# An antibody Fv against a helix-turn-helix DNA binding domain protein

The starting design was an antibody Fv that sat against the helices of its target, a helix-turn-helix DNA binding domain protein.

Target: MHLPGTPGPTLIDIYSALTLEERDALVPHLIGDTSADWLASILRIHGHDVSATTIRTYRRSLRQEGGSSERAA

Starting design: VH: QVQLVQSGAEVKKPGASVKVSCKASGYTFTNSAIHWVRQAPGQGLEWMGRIRLKGGTTKYAPRLQDRVTMTRDTSTSTVYMELSSLRSEDTAVYYCARSRLTGIDYWGQGTTVTVSS VL: DVVMTQSPLSLPVTLGQPASISCKSSQSHSESYAAIILNWFQQRPGQSPRRLIYWVSNRDSGVPDRFSGSGSGTDFTLKISRVEAEDVGVYYCMQAFQDLVTFGQGTRLEIK

Structure prediction before any mutation:
Amino acid sequence: MHLPGTPGPTLIDIYSALTLEERDALVPHLIGDTSADWLASILRIHGHDVSATTIRTYRRSLRQEGGSSERAA
Amino acid sequence: QVQLVQSGAEVKKPGASVKVSCKASGYTFTNSAIHWVRQAPGQGLEWMGRIRLKGGTTKYAPRLQDRVTMTRDTSTSTVYMELSSLRSEDTAVYYCARSRLTGIDYWGQGTTVTVSS
Amino acid sequence: DVVMTQSPLSLPVTLGQPASISCKSSQSHSESYAAIILNWFQQRPGQSPRRLIYWVSNRDSGVPDRFSGSGSGTDFTLKISRVEAEDVGVYYCMQAFQDLVTFGQGTRLEIK
Repeated sequence: MHLPGTPGPTLIDIYSALTLEERDALVPHLIGDTSADWLASILRIHGHDVSATTIRTYRRSLRQEGGSSERAA
Repeated sequence: QVQLVQSGAEVKKPGASVKVSCKASGYTFTNSAIHWVRQAPGQGLEWMGRIRLKGGTTKYAPRLQDRVTMTRDTSTSTVYMELSSLRSEDTAVYYCARSRLTGIDYWGQGTTVTVSS
Repeated sequence: DVVMTQSPLSLPVTLGQPASISCKSSQSHSESYAAIILNWFQQRPGQSPRRLIYWVSNRDSGVPDRFSGSGSGTDFTLKISRVEAEDVGVYYCMQAFQDLVTFGQGTRLEIK
């Protein structure tokens, strides 16, 4: 499974550093309704430097591209 | 498989120190933090602190920060927790627990520390 | 000063019946909650804790689907749809906030 849409380099780097199980846990929260502030905070605690704005920008780009056929719950 | 194997039981007198080890295997040691959590007989879980394994940085529970020290040895994939100035109230099972992106996930088998005169 | 309050502290349940455990955080809505991790653990008699649920509602690998987690804000719930004999033990919620970890007091589940 890969990140849908056109993620920026920060999110690509984070995704690449995760195990398959961690990726499966993270992706639904990235594309869904989970607080961007919460996600950014837990990623930073675990050494992945990312802002909530980066997550919000990614989510906005998915909506502008008409969503992703791989968006799943 | 992820395993956290702790050192054996300890019997100590009040005023002494104890150092418990936790050896990690089955994953890349430096991509995690290790938490220490203790459980007094018949009681709940009390968080003591954690050490991040890549940089060795620590955070301790305010109640214990004057008495607890956590260190790691990346060459042996081992974390140590040392508690000084022991009191009878420190009698407990001491657990190490790994955390990653999803929080605490795997726990060691526990180390019983008994503080008695 | 975060306190995690579990209720009930003792939960006798008839086999096959549902069980529900509440966990409430003392954190107010006026504070940032961006870094709150909420997990549930089971501790069977004589054993180390085992994770059941992470990030409020995600079931850990190997955990039966009769376990589910839910909640938001300060109120969180663990549910067991049909209690089995192997479910006897103490259940803990855990909150992680800005590198500080707090456990609830535990809920002792017993078969009556």

All structures and binding changes here were computed, and none was measured in the lab. Numbering runs sequentially along each chain.

In CDR-H3, heavy-chain Arg100 formed a salt bridge with target Glu22, and heavy-chain Leu101 lay in a largely hydrophobic patch. Light-chain Ile36, Ile37, Tyr54, Trp55 and Asn58 covered the surface around target Ala25, His29, Trp38 and Ile42. Each step mutated the incumbent, the best design so far.

## CDR-H3 and the neighboring light-chain surface

Step 1 combined heavy-chain R100F/L101A with light-chain Y33V/Y54R. Besides its salt bridge, Arg100 had a backbone hydrogen bond to target His46. Leu101 touched target Leu18, Glu22, Ile42 and Leu43, Tyr54 touched target Ala25, and Tyr33 had no stable partner. The variant was predicted to lose affinity and was dropped. It could not be placed reliably, so lost packing and charge pairing were only plausible explanations.

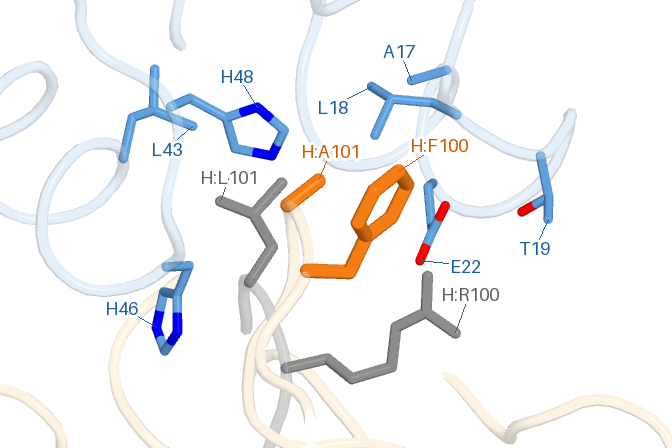
Heavy-chain R100F/L101A near target Leu18, Glu22, Leu43 and His46, with old side chains gray, new ones orange and target residues blue. Here and below, any dashes link polar atoms that lie close in one sampled model; the text follows the consensus of the predictions, so the two can differ.

Step 2 joined heavy-chain S99Q/L101T to light-chain I37F/W55L. Around Leu101's patch, Ser99 grazed target His46, Ile37 met target Ile42, and Trp55 covered target Leu26, His29, Trp38 and Ile42. This binder underperformed the incumbent in the prediction and was discarded. Its pose was also uncertain. Both steps had replaced Leu101, suggesting that its hydrophobic bulk mattered, although neither isolated it.

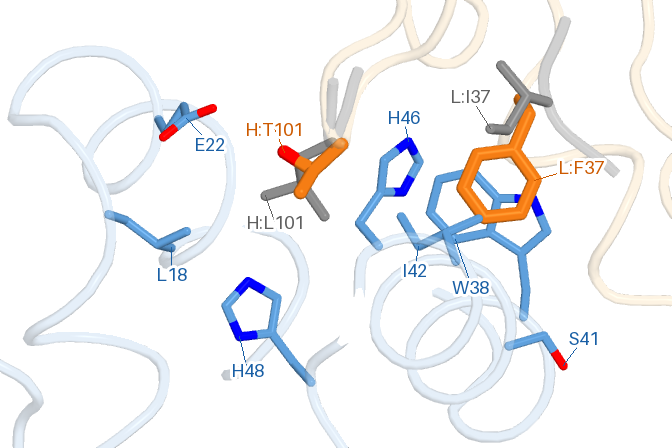
Heavy-chain L101T and light-chain I37F, laid onto the earlier pose near target Leu18, Glu22, Trp38 and Ile42.

Step 3 made light-chain I36V, at a residue whose backbone hydrogen-bonded to target Trp38. The computed result read as probably no real difference, so the incumbent stayed. The shorter valine only brushed Trp38, while light-chain Arg51 gained a salt bridge to target Glu21, perhaps in compensation.

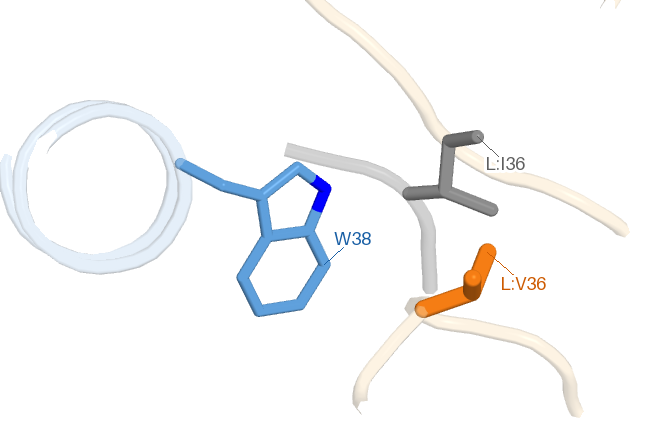
Light-chain I36V beside target Trp38, with the old binder laid onto the new pose.

Step 4, light-chain I36T/I37V, changed the isoleucines contacting target Trp38 and Ile42. The predicted verdict was an equivalent binder, and neither mutation was kept. Thr36 rested against target His29 and Trp38, Val37 still reached Ile42, and the same new salt bridge appeared. Smaller branched side chains apparently sufficed here.

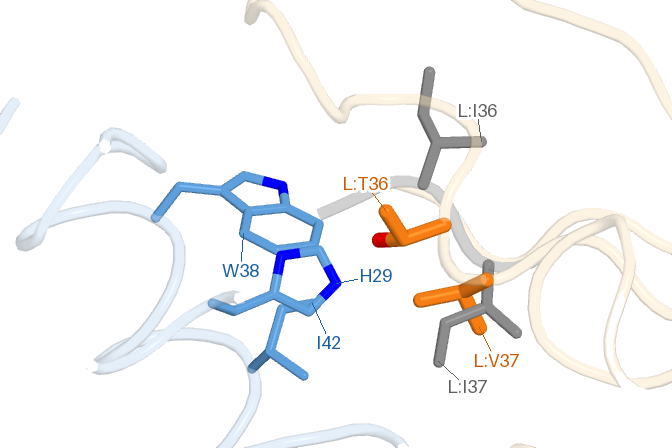
Light-chain I36T/I37V near target His29, Trp38 and Ile42, with the old binder laid onto the new pose.

Step 5 paired heavy-chain R100K with light-chain A35G. Arg100 held target Glu22 and His46, while Ala35 skimmed target Trp38, Ser41 and Ile45. The variant kept its predicted affinity and was not adopted. Lys100 lay against Glu22 without either of arginine's polar contacts, and Gly35 remained peripheral. A new backbone hydrogen bond from heavy-chain Leu101 to Glu22 may have offset the losses.

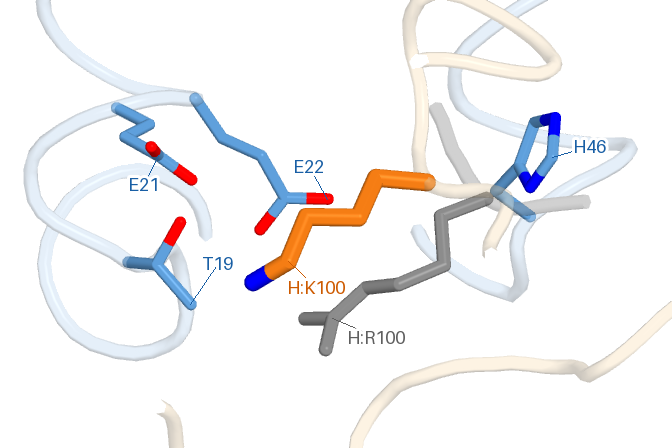
Heavy-chain R100K near target Thr19, Glu21, Glu22 and His46.

Step 6 combined heavy-chain R100S with light-chain S32G/Y33E/A35D. Arg100 and Ala35 began with the same partners as before, and Ser32 and Tyr33 had no consistent ones. This binder was predicted to outbind the incumbent and replaced it. Ser100 gave up the salt bridge but still touched target Glu22 and kept the backbone bond to target His46. Gly32 grazed target Ser35 and Trp38, and Glu33 stayed free.

Asp35 now hydrogen-bonded to target Ser41, as did the heavy-chain Leu101 backbone to Glu22. These bonds may have outweighed an unfavorable approach of heavy-chain Asp105 to the similarly charged target Glu21, but no single mutation could be credited.

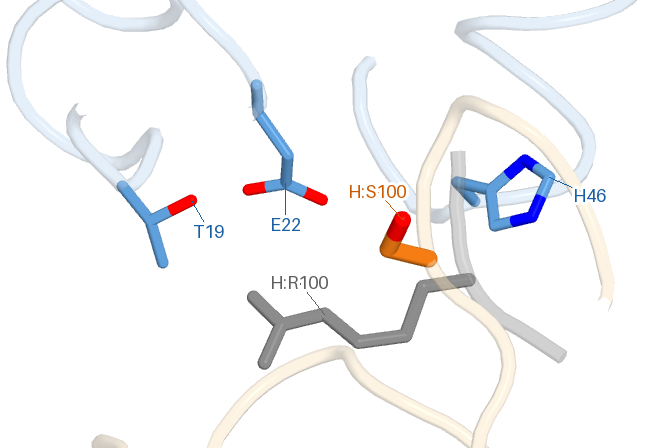
Heavy-chain R100S near target Thr19, Glu22 and His46.

## CDR-H2, CDR-L2 and CDR-H3

Step 7 made heavy-chain R52V/Y106K and light-chain W55D. Arg52 lay against target Ile45 and hydrogen-bonded to its backbone, Tyr106 brushed target Glu21, and Trp55 covered target Leu26, His29 and Trp38. The prediction read as a probable gain in affinity, and all three were carried forward.

The pose shifted. Val52 still touched Ile45, Lys106 had no lasting contact, and light-chain Tyr54 left target Ala25. Asp55 hydrogen-bonded to target His29, and heavy-chain Ser99 to target His46. The gain may have reflected the new seating as a whole.

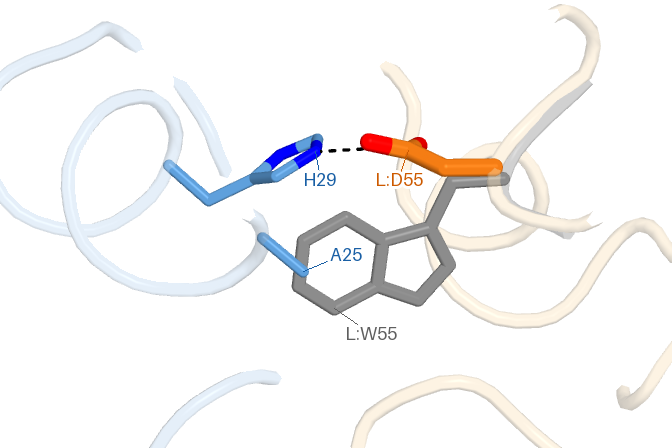
Light-chain W55D near target Ala25 and His29, with the old binder laid onto the new pose.

Step 8 restored two starting residues through heavy-chain S100R and light-chain D55W. Ser100 had contacted target Glu22 and His46, and Asp55 had bonded to target His29. The computed verdict was an improved binder, which became the incumbent. Arg100 kept serine's contacts, and Trp55 spread over target Ala25 and His29. Heavy-chain Thr102 gained a hydrogen bond to target Glu21, and light-chain Ile37 met target Trp38. Broader packing was a plausible cause. The reversal also showed why membership in a winning set does not prove that a mutation helped.

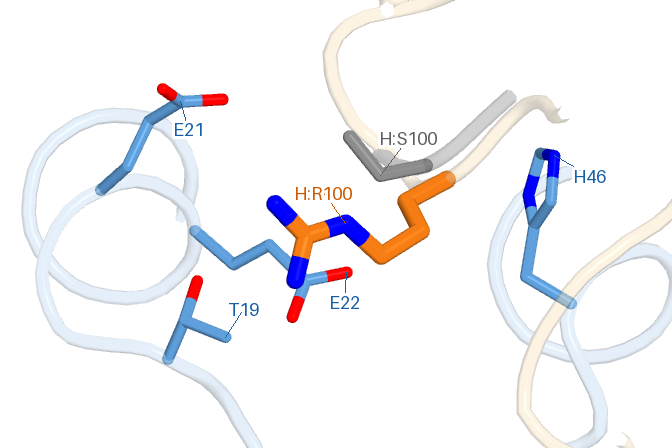
Heavy-chain S100R near target Thr19, Glu21, Glu22 and His46.

## CDR-L1 and CDR-H3

Step 9 made light-chain E31S, where the glutamate had no regular contact with the target. The variant was predicted to keep its affinity, leaving the incumbent in place. Serine found no partner either, so the charge at this position probably mattered little.

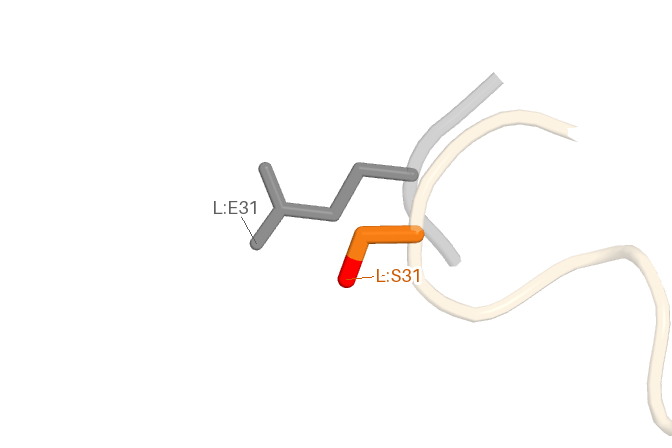
Light-chain E31S, with no target residue close enough to be drawn.

Step 10, heavy-chain R100H, replaced the arginine lying against target Glu22 and bonded through its backbone to target His46. This binder matched the incumbent in the prediction and was set aside. His100 preserved both contacts and added a hydrogen bond to target Glu21. A backbone bond can survive a change of side chain, which may explain the tolerance.

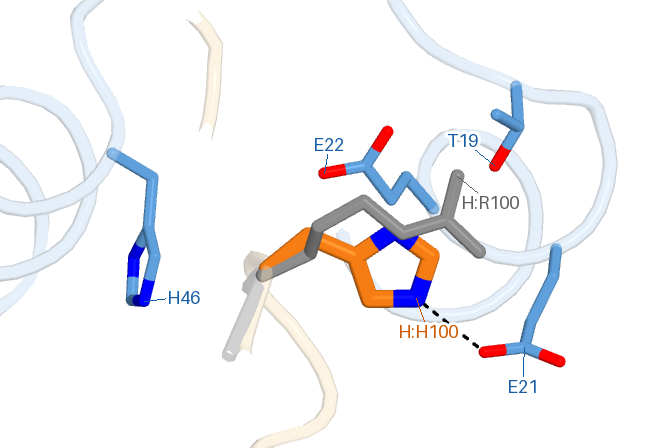
Heavy-chain R100H near target Thr19, Glu21, Glu22 and His46.

Step 11 made light-chain I36L, where isoleucine by now rested on target His29 and Trp38. The modelled result was probably a gain in affinity, and the mutation was kept. Leucine touched the same residues, but the pose shifted. Heavy-chain Asn31 moved from target His48 to Ala17, heavy-chain Ala33 met target His46, and heavy-chain His35 hydrogen-bonded to the target Ile45 backbone. Meanwhile, heavy-chain Val52 left Ile45, and heavy-chain Lys54 lost its bond to the target Gly47 backbone. Moving a side-chain branch by one carbon had apparently reseated the other chain.

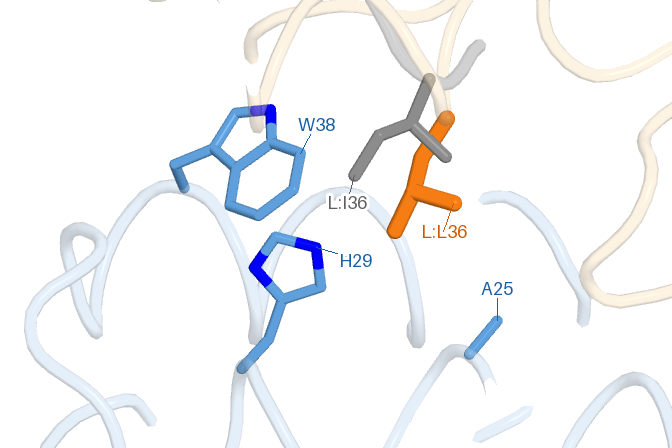
Light-chain I36L near target Ala25, His29 and Trp38, with the old binder laid onto the new pose.

## CDR-H2 and the wider interface

Step 12 made heavy-chain V52N/L53P. Val52 sat against Gly47 and Asp49 in a target loop, and Leu53 had no settled contact. The predicted verdict was an improved binder, and both mutations entered the incumbent. Asn52 stayed against Gly47 and hydrogen-bonded to Asp49 and the target Arg44 backbone, while Pro53 remained off the target. An amide probably suited this polar site better than valine, though proline may also have helped by stiffening CDR-H2.

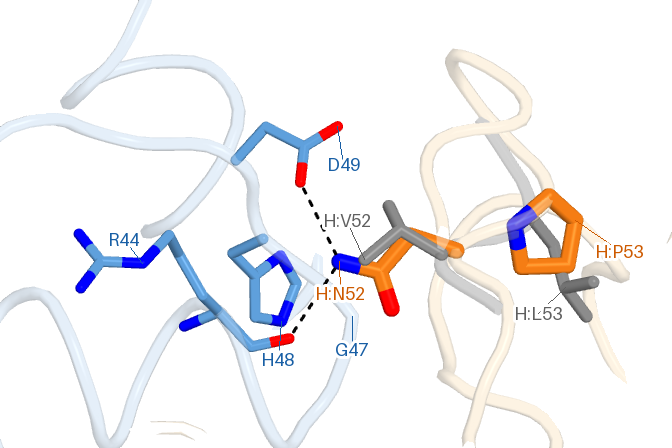
Heavy-chain V52N/L53P near target Arg44, Gly47, His48 and Asp49.

Step 13 combined heavy-chain G55A/R100Y with light-chain G32E/A96V. Gly55 skimmed target Asp49, Gly32 grazed target His29 and Trp38, and Ala96 touched target Ile45. Arg100 had a salt bridge to target Glu22 and hydrogen bonds to target Ala17 and His46. The variant kept its predicted affinity, and the incumbent stood.

Tyr100 retained only the Glu22 packing and the His46 bond. Ala55 changed little, Glu32 reached target Thr34, and Val96 added target Ile42. Elsewhere, gains such as heavy-chain Trp47 meeting Ile45 seemed to balance losses such as the salt bridge from heavy-chain Lys54 to target Asp13.

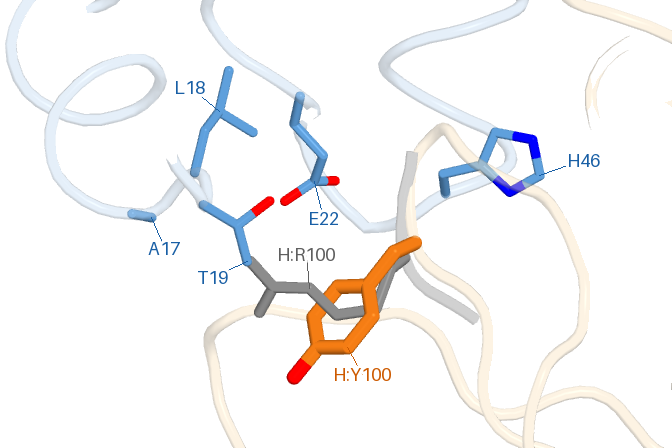
Heavy-chain R100Y near target Ala17, Glu22 and His46.

Step 14 made light-chain N58Y. The asparagine, originally hydrogen-bonded to target His29, now only brushed target Glu21. This binder was computed to match the incumbent and was not retained. Tyrosine made the same faint contact, suggesting that the position had become peripheral.

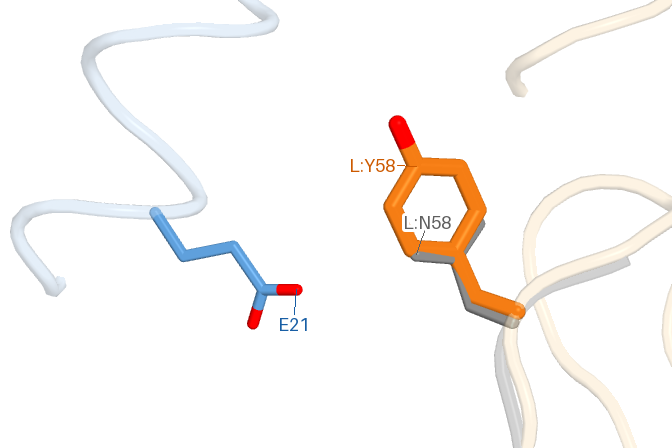
Light-chain N58Y beside target Glu21.

Step 15 paired heavy-chain N52H with light-chain W55D. Asn52 engaged target Arg44, Gly47 and Asp49, and Trp55 now lay on target Glu21 and Ala25. The prediction read as a large loss in affinity, and the variant was rejected. His52 touched target His46 and Gly47 and bonded to the His46 backbone, giving up asparagine's hydrogen bonds. Asp55 scarcely reached Ala25. Heavy-chain His35 lost its hold on target Ile45, and heavy-chain Lys54 its salt bridge to target Asp13.

The bulkier histidine may have disturbed its neighbors, or aspartate may have been poorly suited near Glu21. Since W55D had belonged to a winning set in a different pose, any cost it carried probably depended on context.

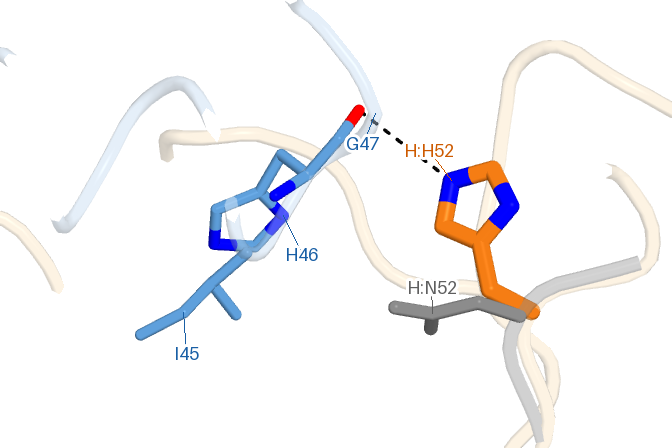
Heavy-chain N52H near target Ile45, His46 and Gly47, with the old binder laid onto the new pose.

## The whole interface

The best design came from step 12. It carried heavy-chain R52N/L53P/Y106K and light-chain S32G/Y33E/A35D/I36L, had a confidently modelled interface, and was predicted to bind far better than the start.

Final design: VH: QVQLVQSGAEVKKPGASVKVSCKASGYTFTNSAIHWVRQAPGQGLEWMGRINPKGGTTKYAPRLQDRVTMTRDTSTSTVYMELSSLRSEDTAVYYCARSRLTGIDKWGQGTTVTVSS VL: DVVMTQSPLSLPVTLGQPASISCKSSQSHSEGEADLILNWFQQRPGQSPRRLIYWVSNRDSGVPDRFSGSGSGTDFTLKISRVEAEDVGVYYCMQAFQDLVTFGQGTRLEIK

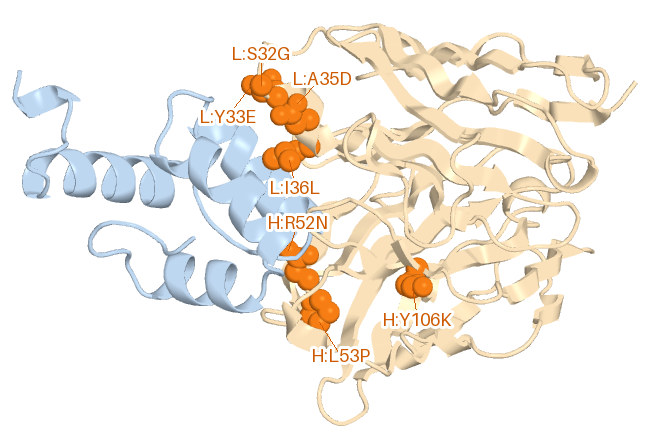
The final complex, with the target pale blue, the binder pale orange and side chains that differ from the start as orange spheres.

The predictions favored hydrophobic packing on the target's helices: leucine at light-chain 36 against target His29 and Trp38, supported by light-chain Ile37 and Phe97, and probably tryptophan at light-chain 55 over target Glu21 and Ala25. Along target Arg44 to Asp49, they favored hydrogen-bonding side chains, notably heavy-chain Asn52 (tested together with Pro53), His35, Thr57 and Ser99. Complementary charges flanked these contacts, with heavy-chain Lys54 facing target Asp13 and light-chain Asp99 facing target Arg44.

Near target Glu22, the predictions supported keeping heavy-chain Leu101, while heavy-chain 100 accepted several side chains capable of hydrogen bonding. Mutations at the peripheral light-chain positions 31 and 58 offered no predicted gain. The changes to avoid, each seen only in combination, were shrinking heavy-chain Leu101 and pairing histidine at heavy-chain 52 with aspartate at light-chain 55.